Side-chain changes in a minibinder against an ABC transporter protein

The starting design is a helical minibinder of 87 residues, modelled against an ABC transporter domain-containing protein from Lactobacillaceae.

Target: MTQQLVIDHVSKVFGGLKAVADVTMTIEQGTLIALIGPNGAGKTTLFNMLTGESGPSSGTITLYTADGPVDITKKKAYQVAKLGVARTFQNIRLFDAMTVKENVLVARTHLYRESFIGTMLRLPQFYQQEAAVATAADELLDFFELADVADEPTASLPYGTQRRVEIVRAVATKPQLLFLDEPAAGMNPEETADLGRLITRIREHFGITVVLIEHDMSLVMKLAESIYVLDHGAMIASGTPNEIQTNAQVISAYLGGENHA

Starting binder: DRPPKEVVDEATLDAVRAGLDAVVKAQVDYKESGGSTNASVVWKLAARDLRKLVEKVLRVAEREGLSSFPTVKALRRLAEKAKEVEQ

Structure prediction before any mutation:
Amino acid sequence: MTQQLVIDHVSKVFGGLKAVADVTMTIEQGTLIALIGPNGAGKTTLFNMLTGESGPSSGTITLYTADGPVDITKKKAYQVAKLGVARTFQNIRLFDAMTVKENVLVARTHLYRESFIGTMLRLPQFYQQEAAVATAADELLDFFELADVADEPTASLPYGTQRRVEIVRAVATKPQLLFLDEPAAGMNPEETADLGRLITRIREHFGITVVLIEHDMSLVMKLAESIYVLDHGAMIASGTPNEIQTNAQVISAYLGGENHA
Amino acid sequence: DRPPKEVVDEATLDAVRAGLDAVVKAQVDYKESGGSTNASVVWKLAARDLRKLVEKVLRVAEREGLSSFPTVKALRRLAEKAKEVEQ
Repeated sequence: MTQQLVIDHVSKVFGGLKAVADVTMTIEQGTLIALIGPNGAGKTTLFNMLTGESGPSSGTITLYTADGPVDITKKKAYQVAKLGVARTFQNIRLFDAMTVKENVLVARTHLYRESFIGTMLRLPQFYQQEAAVATAADELLDFFELADVADEPTASLPYGTQRRVEIVRAVATKPQLLFLDEPAAGMNPEETADLGRLITRIREHFGITVVLIEHDMSLVMKLAESIYVLDHGAMIASGTPNEIQTNAQVISAYLGGENHA
Repeated sequence: DRPPKEVVDEATLDAVRAGLDAVVKAQVDYKESGGSTNASVVWKLAARDLRKLVEKVLRVAEREGLSSFPTVKALRRLAEKAKEVEQ
């Protein structure tokens, strides 16, 4: 019980620079965890390693699936995705000309069961699976309040709506673990509050473990059960929102990292 | 001694998923580079590779009479858009 992801002494070095230095952390199933820190603290570098976008220079990463623990340290992003990990990115990654529903449908192609013999010759079984996939896509779009724009190209949508589409596409893969990389970036306070409510609904309804990168503390303090703080690639604190809110080292890191980068 | 028909197996679907991720990443990299020649080439090659993989899936789907399925229609549009990137 109840581990989802274990990061053990993970480091990442680029030409002698330790972008992430000896990070150890454990993420529990069904919780919402926040990873925070000033710009340049190593947050995105860590996310990239945890999702298979890049490999660590040292240390190990273990994902706990329904079938037990899997060492994902050297696995590529698509292999990690097949194990039930999904992520969004700071820059929205949608295929611009495709519609909202099409983005969701393409994301679900990994759920097709195929044998290397007679895959398409099982037409009745494939047809039943295809109908279920289409129905699930419509239900997800309704849950995300995107049904009215299902047939719109994603590029035509307002930024905040494009972010919701990216999140619904990630959830469409039926992940156990969802990484959200600064999902509130560029949003006004009302949009940020709406996003926070959506993230809560997602976690509760689907039972998904959520890891959130945010630069702004307001959303994090409302949503997170546990917070991990990076500064200059190193873990400098962890705890509950209340503990982090008053932590002098954390406050100092944010003041010293005051934004002109 | 009939030649084997094309099939879509799990490895083919894995390659399509990886190819889509690569094209989308290359699209973002191209935009962030301000439209550099190197990033454009990477994007076009990724799009070509994805298109070829998707076209294999589409040929098998068409052979099996599955062209009207929503996911197959979405894959057809994906191949069309990848071809536009190549050009």

The binder's first helix runs from target Tyr78 and Lys82 to the target loop spanning Asn91 to Met98. Its third helix meets that loop too, along with target Glu102, Leu105 and Glu130, while its second helix and the following loop lie against target Met120. Every structure and effect here is predicted, and none is measured. Each candidate is compared with the baseline, the best design so far.

Q: Binder Gln27, in the first helix, hydrogen-bonds to the backbone of target Leu94. Any binding penalty from Q27R?

A: Yes, a penalty is predicted. The candidate cannot be placed reliably on the target, so its contacts are unknown. Arginine may be too long to reproduce glutamine's bond. Gln27 stays.

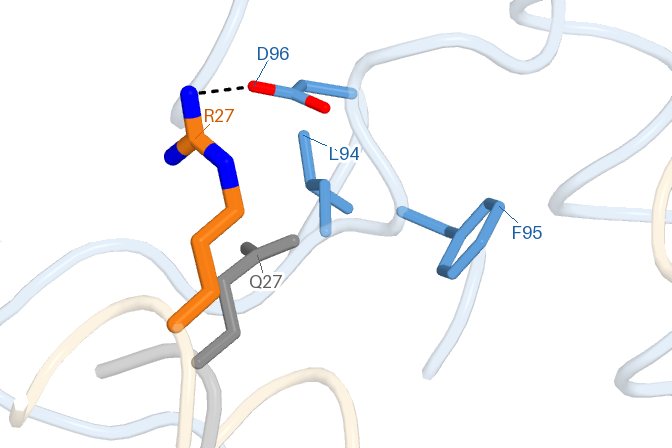
Q27R beside target Leu94, Phe95 and Asp96, with the old side chain gray, the new one orange and target residues blue. Here and below, any dashes link polar atoms that lie close in one sampled model; some don't hold up in repeat predictions, and the text doesn't count them.

Q: Binder Glu64, in the second helix, rests against target Met120. Would the E64K variant outcompete the baseline?

A: Plausibly not; they are evenly matched in prediction. Lysine leans on the same methionine, suggesting that this contact depends little on charge. The baseline stands.

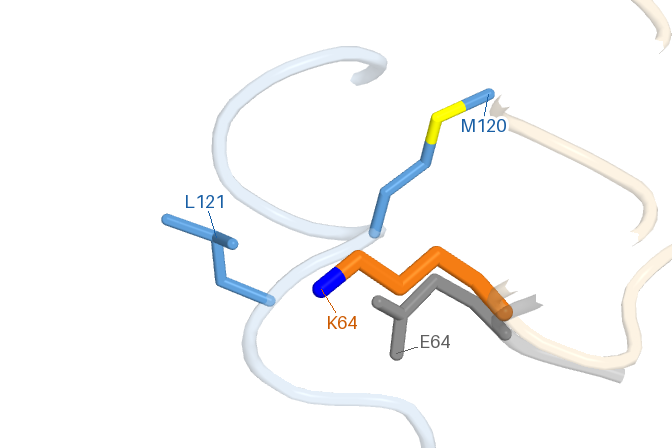
E64K with target Met120 and Leu121.

Q: Binder loop residue Phe69 touches target Phe126, Tyr127 and Glu130. Should the F69Y variant bind worse than the baseline?

A: No, predicted binding is about the same. The tyrosine finds no lasting contact and binder Thr71 loses its packing against target Glu130, while binder Leu13 gains target Arg113. These shifts may offset each other. Phe69 stays.

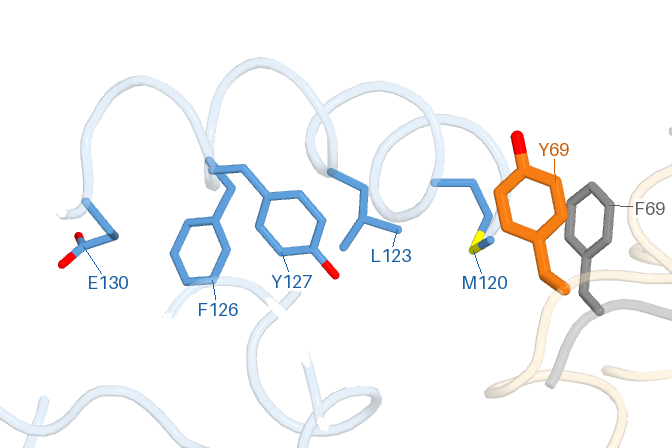
F69Y near target Phe126, Tyr127 and Glu130.

Q: Binder Val24, in the first helix, lies against target Arg93. Does V24L weaken binding?

A: No, it greatly strengthens predicted binding. Leucine keeps Arg93 and reaches target Leu94 and Phe95, probably filling hydrophobic space that valine is too short to occupy. Binder Leu20 also gains target Val106, though packing lapses between binder Thr71 and target Glu130, and between binder Lys81 and target Phe95. V24L joins the baseline.

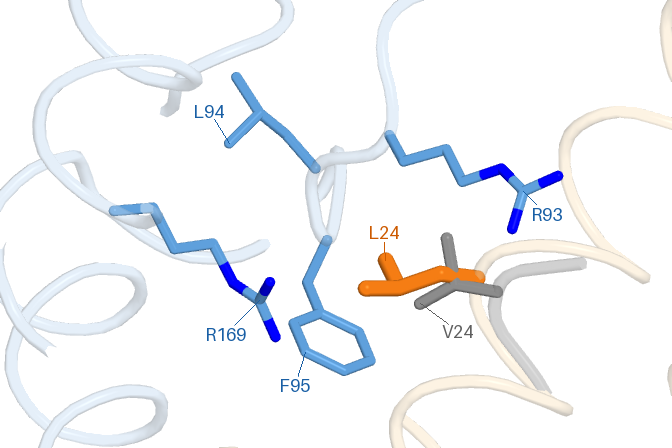
V24L with target Arg93, Leu94, Phe95 and Arg169.

Q: Binder Glu64 still touches target Met120. Statement: E64V would impair recognition of the target. True?

A: Not true; modelled recognition stays steady. Valine makes no consistent contact, and binder Gln27 stops packing against target Asp96. Position 64 seems to contribute little, and the mutation is set aside.

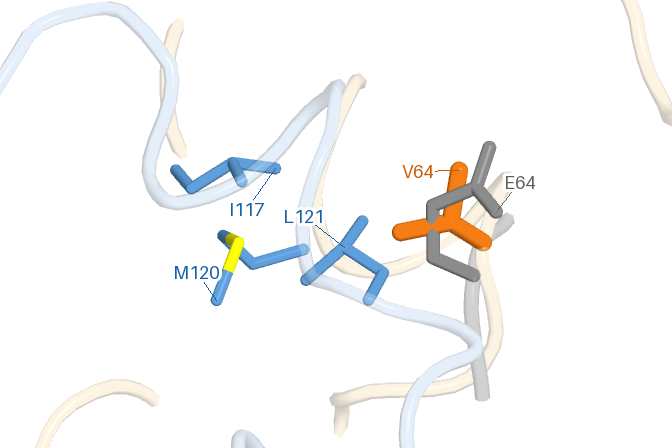
E64V near target Ile117, Met120 and Leu121.

Q: Binder Asp14, in the first helix, sits against target Tyr78 and forms a salt bridge with target Lys82. Any binding penalty from D14L?

A: Yes, a large computed penalty. Leucine touches Lys82 but cannot pair with its charge, and it leaves Tyr78. Hydrogen bonds from binder Arg17 to target His110 and from binder Gln27 to target Asp96 also disappear. The lost salt bridge is a likely cause, and Asp14 stays.

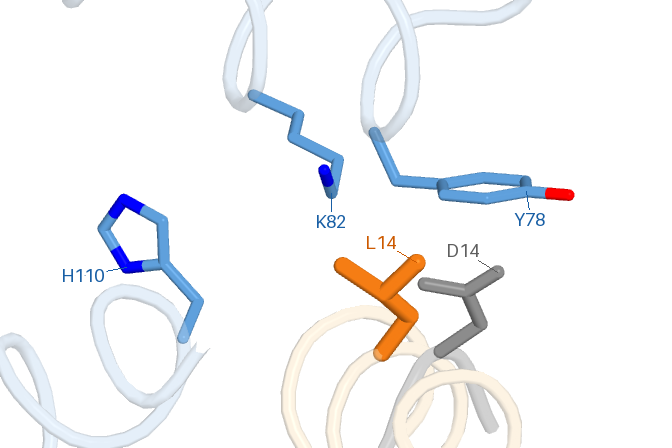
D14L with target Tyr78, Lys82 and His110.

Q: Binder Leu20, in the first helix, contacts target Phe95 and Val106. Would the L20I variant outcompete the baseline?

A: Plausibly not; the predictions are about level. Isoleucine keeps only Phe95, and the same Arg17 and Gln27 hydrogen bonds vanish as with D14L. That hints that those bonds alone do not explain the D14L penalty. Leu20 is retained.

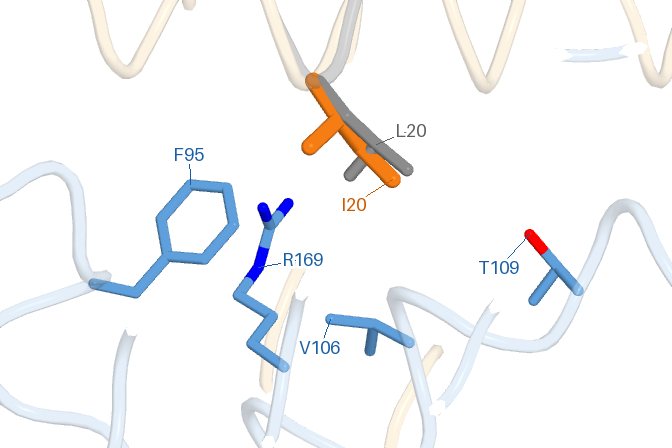
L20I among target Phe95, Val106, Thr109 and Arg169.

Q: Binder Arg17, in the first helix, touches target His110 and hydrogen-bonds to the target backbone there and at Tyr112, but lies near the positive charge of target Lys82. Should the R17Q variant bind worse?

A: No, it is expected to bind about as well. Glutamine only grazes target Ala107 and His110. Binder Leu20 loses target Val106, and binder Gln27 loses a hydrogen bond to target Asp96. Relief of repulsion may balance these losses. The baseline is unchanged.

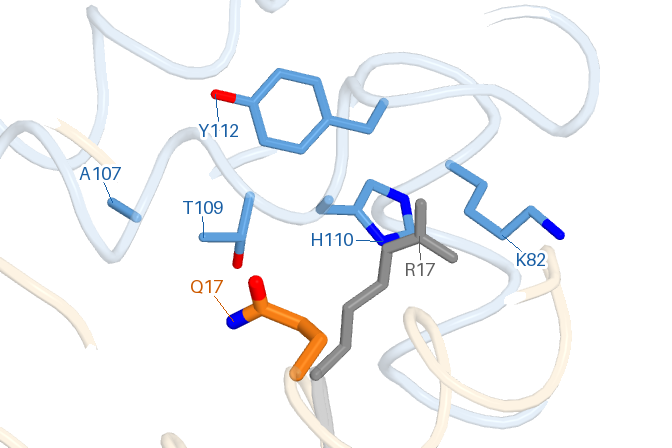
R17Q near target Lys82, Ala107, His110 and Tyr112.

Q: Binder Asp14 still meets target Tyr78 and pairs with target Lys82. Does D14T weaken binding?

A: Yes, predicted binding falls sharply. Threonine keeps Tyr78, and binder Leu13 gains target Phe116, but the salt bridge is gone. With both a polar and a hydrophobic replacement faring badly, the negative charge is probably what matters. Asp14 remains.

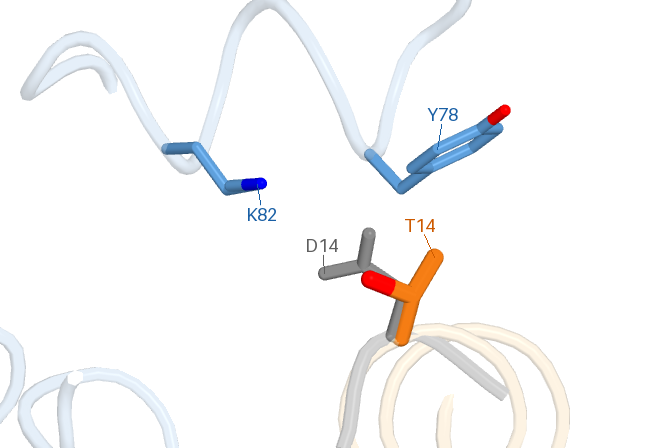
D14T with target Tyr78 and Lys82.

Q: Binder Ala74, in the third helix, nestles against target Glu102 and Leu105. Statement: A74E would impair recognition. True?

A: True, modelled recognition is severely impaired. No trustworthy arrangement of the complex emerges, so contacts cannot explain the result. Glutamate plausibly crowds a tight spot and repels Glu102. Alanine stays.

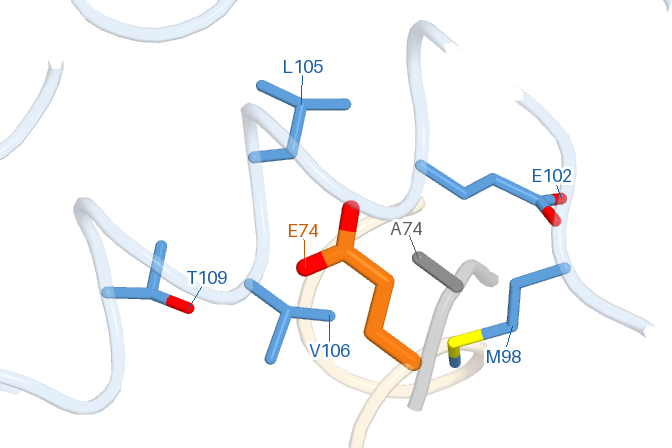
A74E facing target Met98, Glu102, Leu105 and Val106.

Q: Binder Lys31, in the first helix, forms a salt bridge with target Asp96. Any binding penalty from K31A?

A: Yes, a heavy one is predicted. Alanine has no stable target contact, and binder Gln27 loses both packing and a hydrogen bond with Asp96. Lysine may supply attraction while also positioning that aspartate for Gln27. The mutation is dropped.

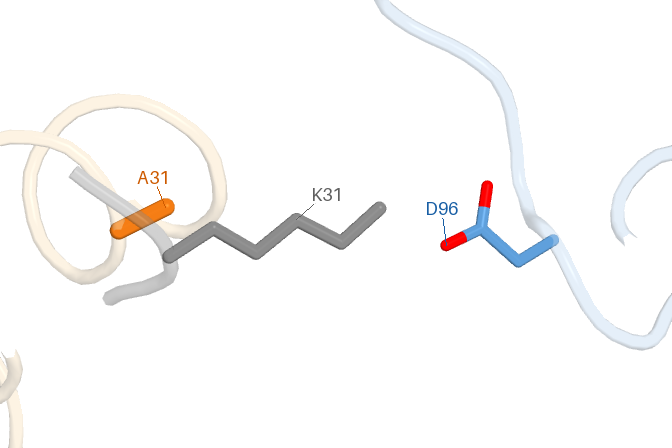
K31A opposite target Asp96.

Q: Binder Val23, in the first helix, touches target Phe95. Would the V23F variant outcompete the baseline?

A: Yes, the prediction is that it would. Phenylalanine has the same partner, and its ring probably covers more of Phe95. The gain comes despite a lost hydrogen bond between binder Glu32 and target Asn91. V23F is carried forward with V24L.

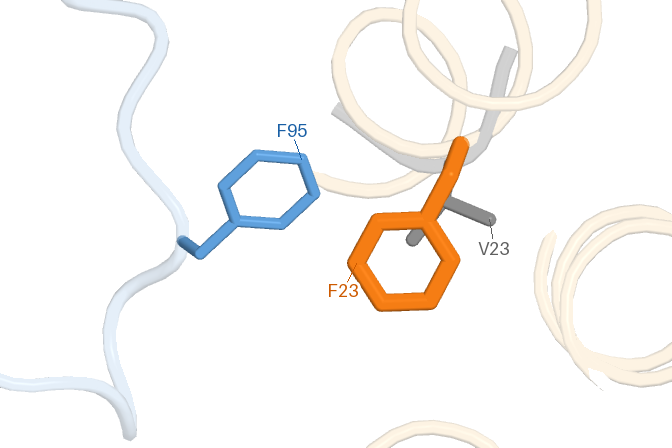
V23F beside target Phe95.

Q: Binder Arg17 now touches target Lys82 and His110, bonds to the backbone of target His110 and Tyr112, and faces like charges on target Lys82 and Arg113. Should the R17E variant bind worse?

A: No, computed binding is much the same. Glutamate keeps only the His110 packing. Binder Glu10 trades packing against target Arg113 for a backbone hydrogen bond and gains target Ile117, while binder Leu13 meets target Phe116. Better charge matching may again offset lost bonds. Arg17 stays.

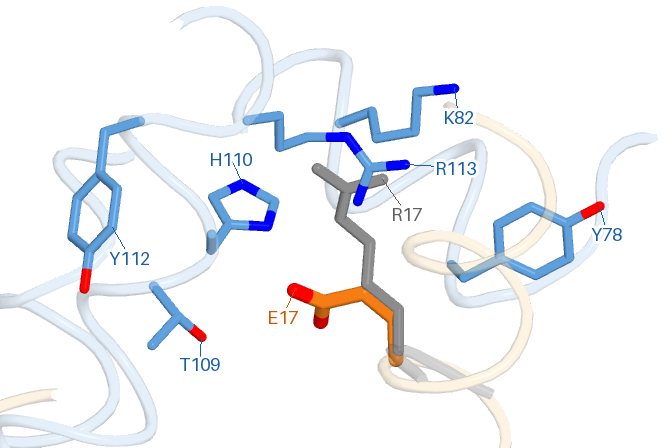
R17E near target Lys82, His110, Tyr112 and Arg113.

Q: Binder Asp21, in the first helix, only brushes target Arg93. Does D21A weaken binding?

A: No, predicted binding looks unaffected. Alanine makes similarly faint contact, so this aspartate appears to add little. The baseline holds.

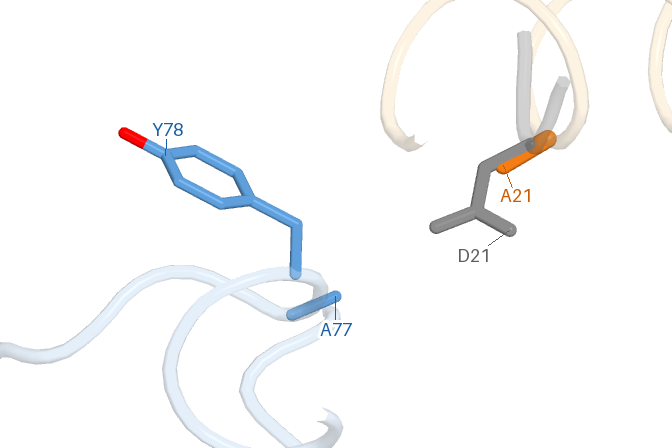
D21A with target Ala77 and Tyr78.

Q: Binder Lys81, in the third helix, rests on target Ala97. Statement: K81Y would impair recognition. True?

A: Not true; recognition is predicted to improve. Tyrosine spans target Phe95, Ala97 and Met98, a nonpolar patch that likely suits a ring better than a charged chain. Binder Arg77 gives up its salt bridge with target Glu102, gaining a hydrogen bond to the Ala97 backbone and contact with Met98. K81Y enters the baseline.

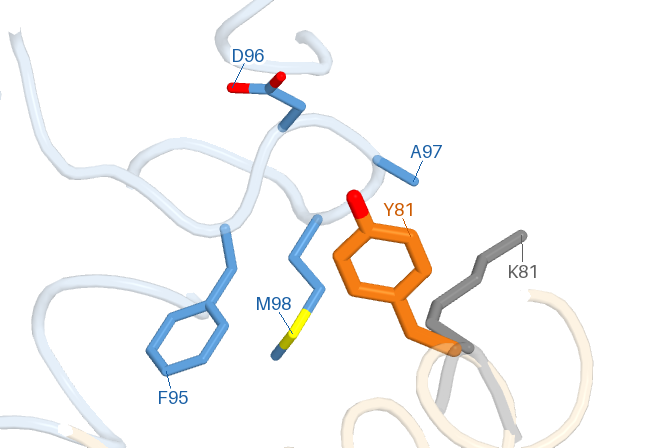
K81Y with target Phe95, Asp96, Ala97 and Met98.

Q: Binder Val8, in the loop before the first helix, has no persistent target contact. Any binding penalty from V8I?

A: None is predicted, and no bonus either. Isoleucine reaches target Ile117, while binder Glu64 loses a salt bridge with target Arg122. Both changes may be minor, and Val8 stays.

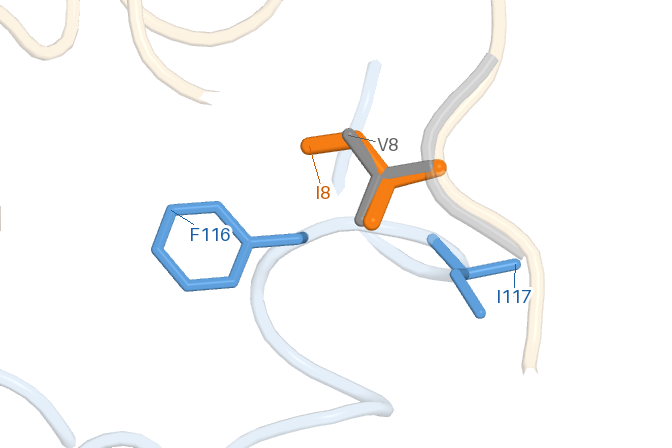
V8I near target Phe116 and Ile117.

The best design in the series combines V23F, V24L and K81Y, and ranks far above the start in predicted binding.

Final binder: DRPPKEVVDEATLDAVRAGLDAFLKAQVDYKESGGSTNASVVWKLAARDLRKLVEKVLRVAEREGLSSFPTVKALRRLAEYAKEVEQ

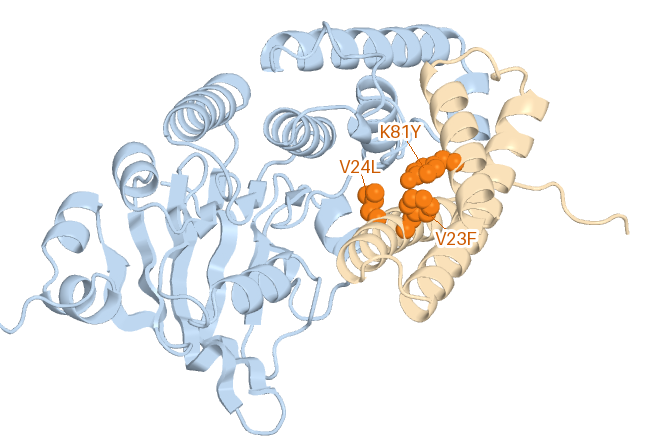
The final complex, with the target pale blue, the binder pale orange and the side chains changed by V23F, V24L and K81Y as orange spheres.

Against this target, the predictions favor generous hydrophobic coverage around target Phe95: leucine at binder position 24, which gives the largest gain, and aromatic rings at 23 and 81. They also favor salt bridges on either side, from binder Asp14 to target Lys82 and from binder Lys31 to target Asp96, along with glutamine at 27 and a small side chain at 74. Binder positions 8, 17, 20, 21, 64 and 69 tolerate the replacements tried without clear benefit. The changes to avoid, by these predictions, are removing the charge at 14 or 31, placing arginine at 27, and putting glutamate at 74 beside target Glu102.